# Fitting a nanobody to the charged face of a PepSY domain

A surface that mixes charged and oily side chains is awkward to bind. Covering the oily parts is favorable, but every charge covered with them loses water and needs a new partner. This site on a PepSY domain-containing protein from Photobacterium posed that problem across a helix and its neighboring strands.

All structures and outcomes here were computed, not measured, with shifts in binding inferred from how a structure prediction model rated each interface.

Target sequence: MPVPTSVFVTAFLTVMAASTHSDYSCSTQPEETWVPMDQAREHLIQRGYHIRSFRKTRSNCYKLYGFNQEGKKVDVYFNPVDLSKVKERKNG

Starting nanobody: QVQLVESGGGLVQTGGSLRLSCAASGRISSNDYIGWFRQAPGKEREFVSSIKLSNGRTFYANSVKGRFTISRDNAKNTVYLQMNSLKAEDTAVYYCAAYSVYYGDDYSEDEDEYWGQGTQVTVSS

In silico complex, binder last:
Amino acid sequence: MPVPTSVFVTAFLTVMAASTHSDYSCSTQPEETWVPMDQAREHLIQRGYHIRSFRKTRSNCYKLYGFNQEGKKVDVYFNPVDLSKVKERKNG
Amino acid sequence: QVQLVESGGGLVQTGGSLRLSCAASGRISSNDYIGWFRQAPGKEREFVSSIKLSNGRTFYANSVKGRFTISRDNAKNTVYLQMNSLKAEDTAVYYCAAYSVYYGDDYSEDEDEYWGQGTQVTVSS
């Protein structure tokens, strides 16, 4: 069946919402172009982060929870292609 | 179960030295790190230093690099923080913590984290 029952039940907007450009998406590049997670972790440690959690998100980000160079709590989202900061949240 | 007991805090003059000890009782089977955090009155708790138990890799906040040294006695579950060239801004309650670091998409949210009671360090000018 080319269209699942959930698509039939959810109408067109659910499909469009699932495929919409997320404002918090960090990258649209294929995962093959990303810095591998173990290398990304090491680069962020070298930048001075102390990592408590480091994971890939559903919005194509690498998310770091931990402490910055000054020892302050941070919650940061990175572009997985170049490890640039996309978003930083205070975690208090 | 892991229990952590800090010792070695006290009053010291600027430029002085102290060595903190963190004695762990029990096995640290679910944790990768033992580290030091500190909290001054009216401030948020901040990271100072940690050591990865499996390989001895060390980490330091920039404010303490070159002055503080973390080390581990492999024969004992004891971690030390040697604090040299102490400054007034180092005044805080110092806490030892044992914790794991999470990596990857399918990590279970079963995070074990243990804290000691704290030891006061006061640096007078």

Numbering runs sequentially along each chain, not by an antibody scheme. Every change was made in the binder, and each mutant was built on and compared with the reference, the best design up to that point.

## 1. N55D

Binder N55, in CDR2, had no steady contact with the target. With N55D, predicted binding was flat against the reference. The aspartate found no partner either, and the starting design stayed.

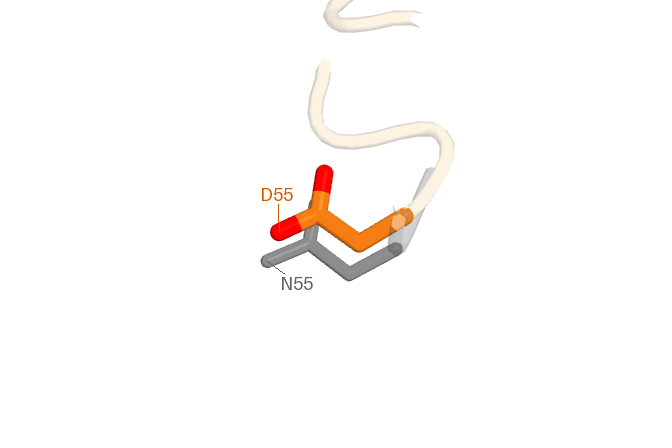
N55D, with no target residue near enough to draw; close-ups show old side chains in gray, new ones in orange and target residues in blue. Dashes in these pictures mark polar contacts in a single prediction; the text counts only contacts that most of the models share.

## 2. R57M/Y99S/S100T/Y102F

In CDR2, R57 formed a salt bridge with target E42. In CDR3, Y99 hydrogen-bonded to target H50 and lay against H50 and R52, S100 grazed R52, and Y102 paired its backbone with R52 and F54 while touching R55.

Together the changes sharply decreased predicted affinity, and the mutant had no reliable pose. Losing the salt bridge or the Y99 ring could have been responsible, but no change was isolated.

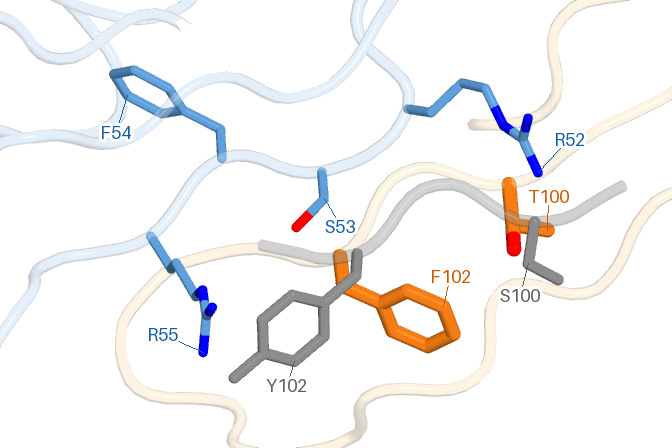
Y102F and S100T beside target R52, S53, F54 and R55.

## 3. S108P

S108, in CDR3, made no lasting target contact. The S108P mutant was predicted to perform on par with the reference and was not kept. Proline also stayed clear of the target, while binder N62 lost a hydrogen bond to target Q69 at no apparent cost.

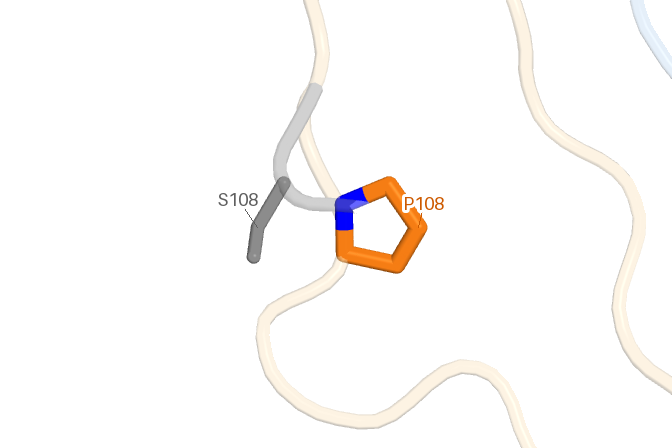
S108P, with the old binder laid onto the new pose and no target residue close enough to draw.

## 4. Y33E/V101T/Y103I/G104I

Y33, in CDR1, rested on target H50. In CDR3, V101 touched target I51 and R52, Y103 covered R41 and F54, and G104 made a backbone hydrogen bond with F54.

Computed binding was far weaker, with no dependable placement. Removing two aromatic rings may have stripped away too much packing, though the blame could not be divided.

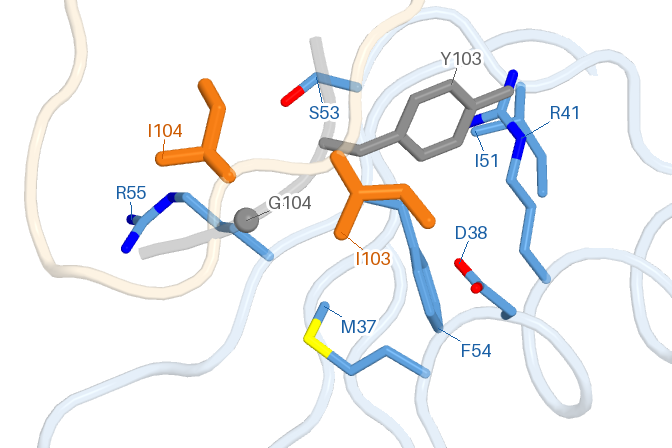
G104I and Y103I among target residues including M37, R41, I51 and F54.

## 5. Y102F

Y102 paired with the backbone of target R52 and F54 and leaned on R55. Removing its hydroxyl left predicted binding level, and the reference stood. F102 kept the backbone bonds but lost R55, while binder Y103 picked up target I51. This position seemed to contribute mainly through its backbone.

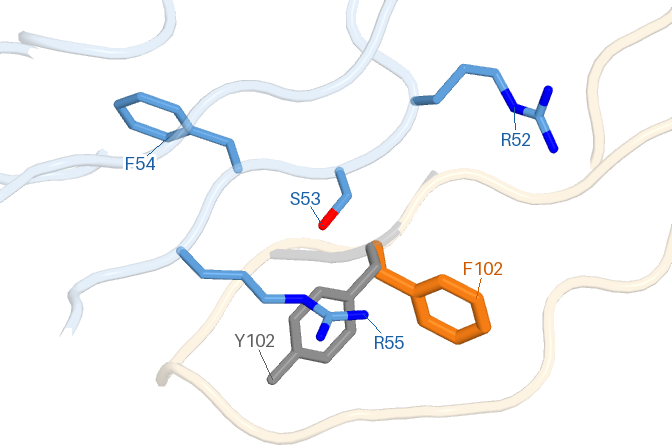
Y102F along target R52, S53, F54 and R55.

## 6. Y33H

The ring of Y33 sat against target H50. Y33H increased predicted affinity and became the reference. The smaller histidine ring touched the same residue, so the contacts did not explain the gain.

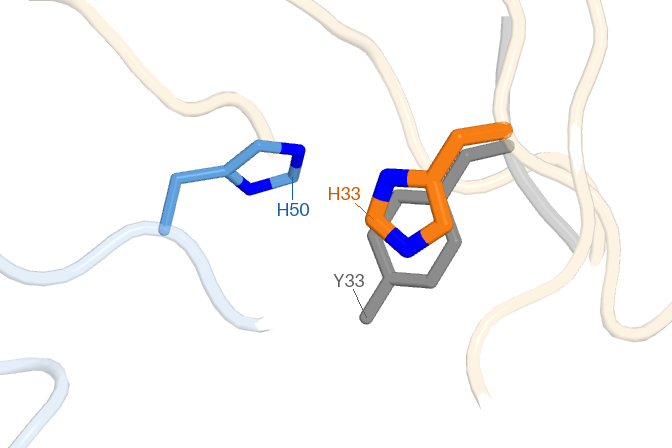
Y33H next to target H50.

## 7. G104Q

G104 held target F54 through a backbone hydrogen bond. The G104Q mutant was expected to perform about as well as the reference and was set aside. Glutamine kept the bond and reached target M37, suggesting room for a side chain but little reward for this one.

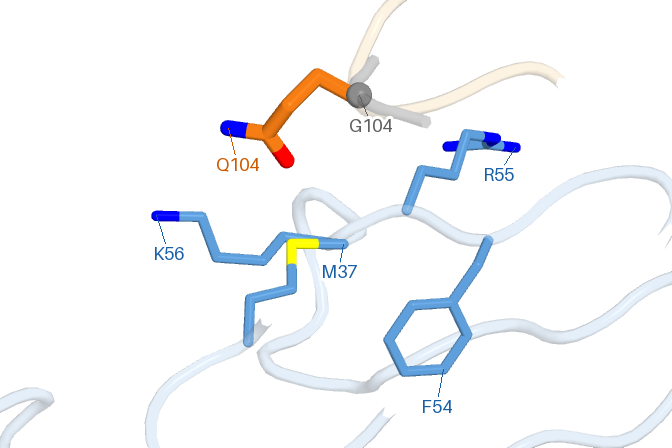
G104Q near target M37, F54, R55 and K56.

## 8. F59Y/Y102R/Y103W/D105F

F59, in CDR2, lay on target I45 and H50. Y102 paired with the target strand, Y103 covered R41, I51 and F54, and D105 brushed R55 and K56.

The computed result was weaker binding. Y59 retained I45 but lost H50, R102 kept its backbone bonds and added S53, W103 covered the same residues, and F105 found no steady partner. The bulkier side chains added little contact, but no single culprit emerged.

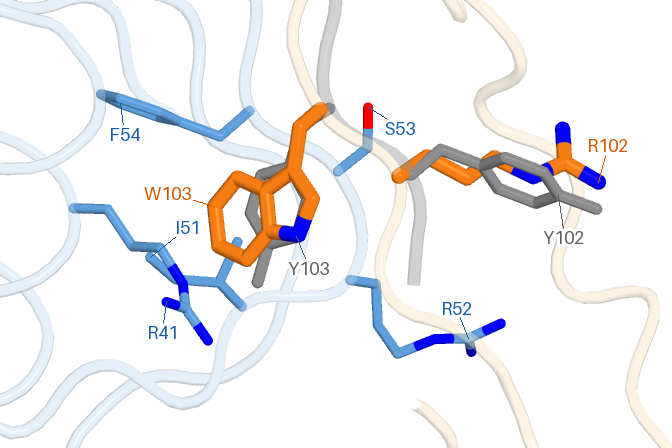
Y103W and Y102R against target R41, I51, R52, S53 and F54.

## 9. F59H

F59 spanned target I45 and H50. With histidine there, predicted binding went down. H59 hydrogen-bonded to the backbone of target G48 and touched G48 and H50, but left I45, and binder H33 lost its contact with H50. A polar bond was probably a poor trade for hydrophobic contact with the isoleucine.

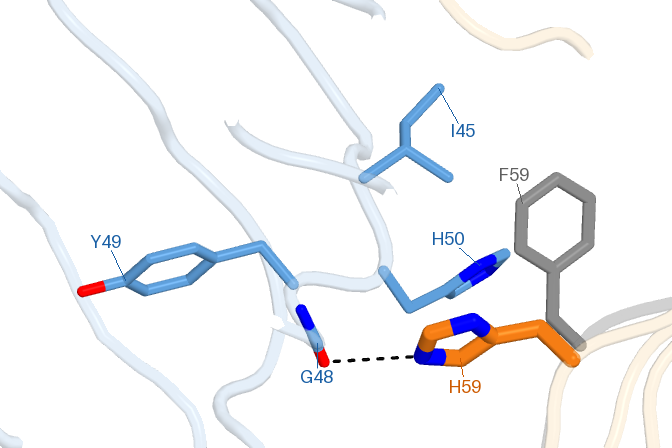
F59H beside target I45, G48, Y49 and H50.

## 10. V101F

V101 touched target I51 and R52. V101F raised predicted affinity and joined Y33H in the reference.

The ring reached target R41, I51, R52, S53 and F54, apparently filling space between helix and strand that valine could not. Binder S50 gained a hydrogen bond to target H50, and the backbone of S100 gained one to target R52. Binder K52 also came close to target R41, pairing two positive charges.

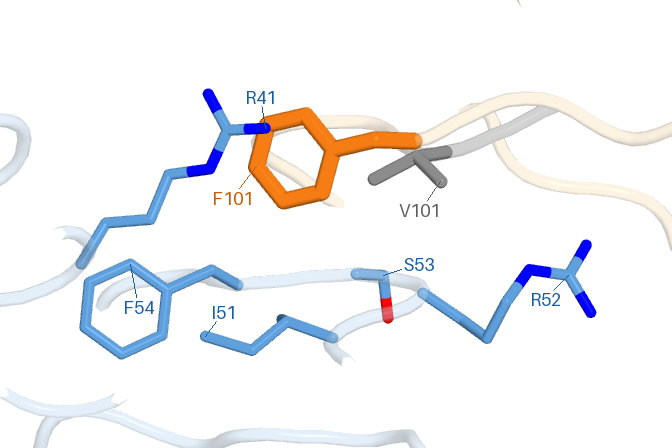
V101F among target R41, I51, R52, S53 and F54.

## 11. R57E

R57 formed the salt bridge to target E42. The R57E mutant was predicted to perform far worse than the reference and had no trustworthy pose. Reversing the charge likely turned an attraction into repulsion between two carboxylates.

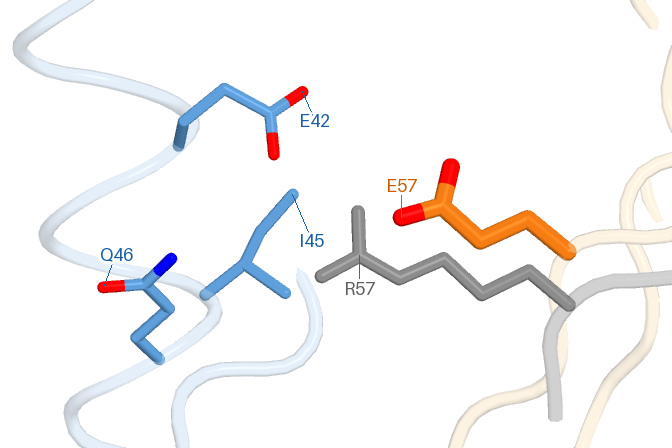
R57E near target E42, I45 and Q46.

## 12. F101Y

F101 lay against target R41 and the strand from I51 to F54. For F101Y, computed binding was much weaker. Tyrosine kept only I51 and R52, and binder E113 stopped packing against target R52. The added hydroxyl probably did not fit, or could not be buried without a partner, displacing the ring.

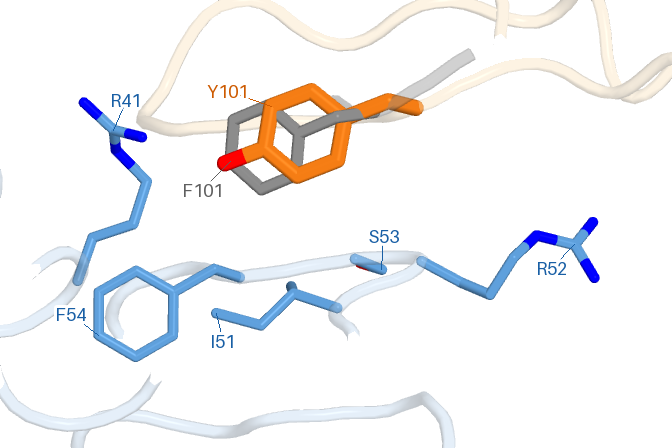
F101Y with target R41, I51, R52, S53 and F54.

## 13. H33Y/K52Q/G104D/S108P

H33 touched target H50, binder K52 sat near the like-charged target R41, G104 bonded to the backbone of F54, and S108 had no steady contact. Predicted binding went up, and all four changes entered the reference.

The restored Y33 kept H50 and hydrogen-bonded to R41, while Q52 made no steady contact. D104 lost the backbone bond and only skimmed F54 and R55, and P108 met target Y65. Relieving repulsion at R41 was a plausible benefit, but no change could be credited alone. Earlier, S108P by itself had been neutral, and histidine had beaten tyrosine at 33, so context seemed to matter.

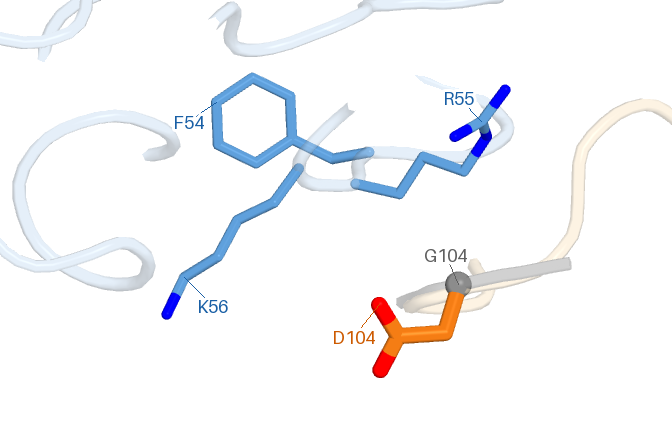
G104D beside target F54, R55 and K56.

## 14. F101N

F101 still bridged target R41 and the I51 to F54 strand. F101N greatly decreased predicted affinity. Asparagine touched only R52, and the losses spread: binder Y33 lost its bond to target R41, Y103 left M37, and Y107 left Y65. A small polar side chain presumably could not fill the space or steady the surrounding loops.

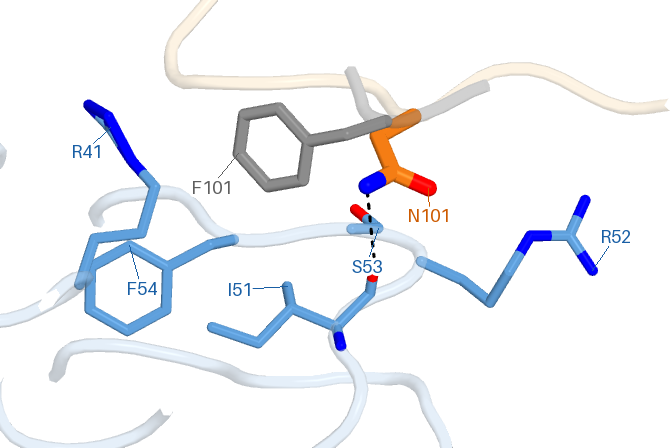
F101N with target R41, I51, R52, S53 and F54.

## 15. S50T/Y99I/D105K/Y107H

Binder S50 now only grazed target H50, and D105 grazed S53. Y99 bonded to target H50 and lay against H50 and R52, while Y107 hydrogen-bonded to target K63 and D75 and rested on Y65.

This mutant was predicted to perform far below the reference, without a credible pose. Replacing two well-connected tyrosines was a likely cause, though neither was separated from the other changes.

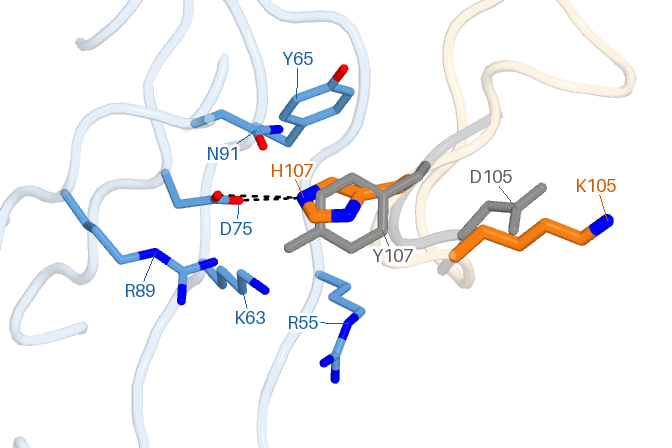
Y107H and D105K near target residues including R55, K63, Y65 and D75.

## 16. Y107R

Y107, in CDR3, engaged target K63, D75 and Y65. Computed binding for Y107R was essentially unaltered, and tyrosine stayed. Arginine lost the K63 bond but formed a salt bridge with D75 and lay against Y65 and G92, apparently an even exchange.

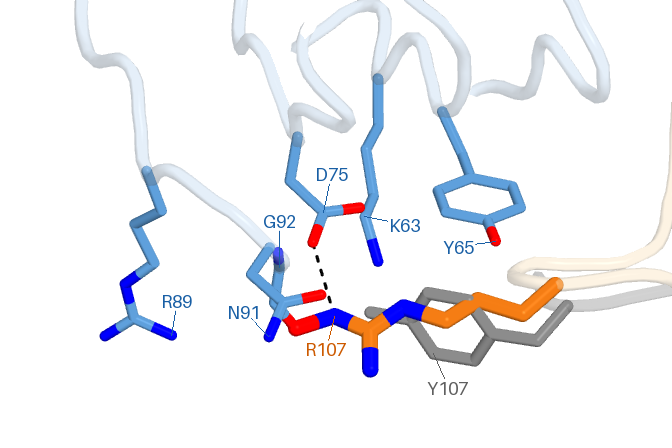
Y107R near target residues including K63, Y65, D75 and G92.

## 17. Y99D

Y99 hydrogen-bonded to target H50 and packed against both H50 and R52. With Y99D, predicted binding fell steeply and no reliable pose remained. A negative charge near R52 might have looked attractive, but short aspartate probably could not replace the ring's reach and packing. The mutants carrying serine or isoleucine here had also fared badly, albeit with other changes.

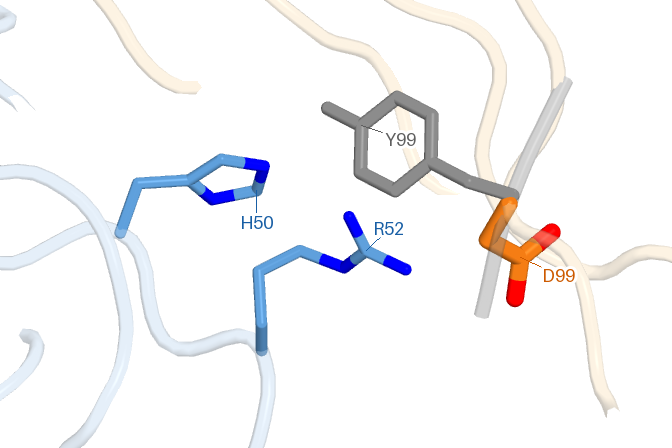
Y99D laid onto the earlier design's pose, beside target H50 and R52.

## 18. D105N

D105 made only glancing contact with target S53. D105N did not appreciably alter predicted affinity and was not adopted. N105 gained a backbone hydrogen bond to S53 while binder Y107 lost contact with target Y65. The charge at 105 seemed dispensable.

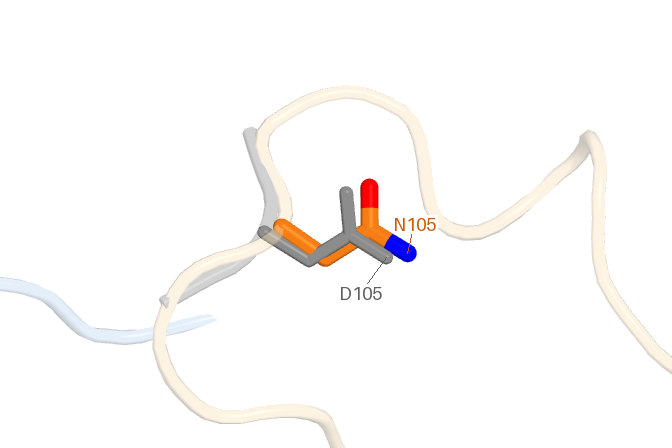
D105N, with no target residue close enough to draw.

## What this target wants

The best design was mutant 13, which differed from the start by K52Q/V101F/G104D/S108P. Its modelled interface was confident, and its predicted binding was far better than the starting nanobody's.

Final sequence: QVQLVESGGGLVQTGGSLRLSCAASGRISSNDYIGWFRQAPGKEREFVSSIQLSNGRTFYANSVKGRFTISRDNAKNTVYLQMNSLKAEDTAVYYCAAYSFYYDDDYPEDEDEYWGQGTQVTVSS

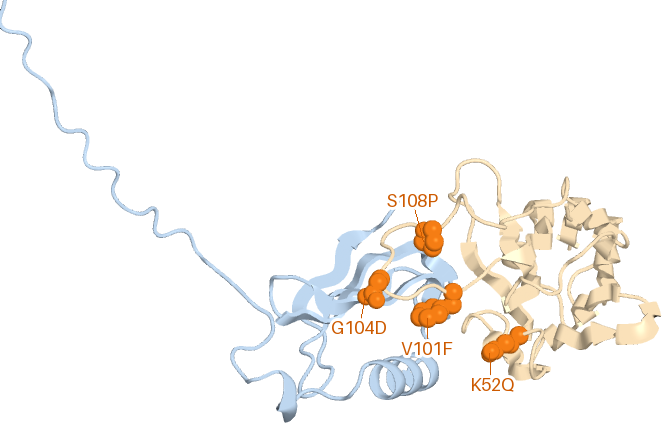
The final complex, with the target in pale blue, the binder in pale orange and side chains that differ from the start as orange spheres.

The predictions favored phenylalanine at binder 101, between target R41 and the I51 to F54 strand; valine, tyrosine and asparagine all did worse. They also favored Y99 against target H50 and R52, hydrophobic F59 on I45, and positively charged R57 opposite E42.

Binder 102 paired with the target strand through its backbone and accepted either tyrosine or phenylalanine, while 107 accepted tyrosine or arginine to reach target D75 and Y65. Y103 covered target M37, R41 and F54 but was never changed alone. Untested support came from binder F37, F47 and N62 on the target's F67 to G71 stretch, and from salt bridges joining binder E46 to target K72 and binder E113 to target R52.

The predictions argued against an acid at binder 57 or 99, histidine at 59 and a polar group at 101. More tentatively, they also favored keeping positive charge at binder 52 away from target R41.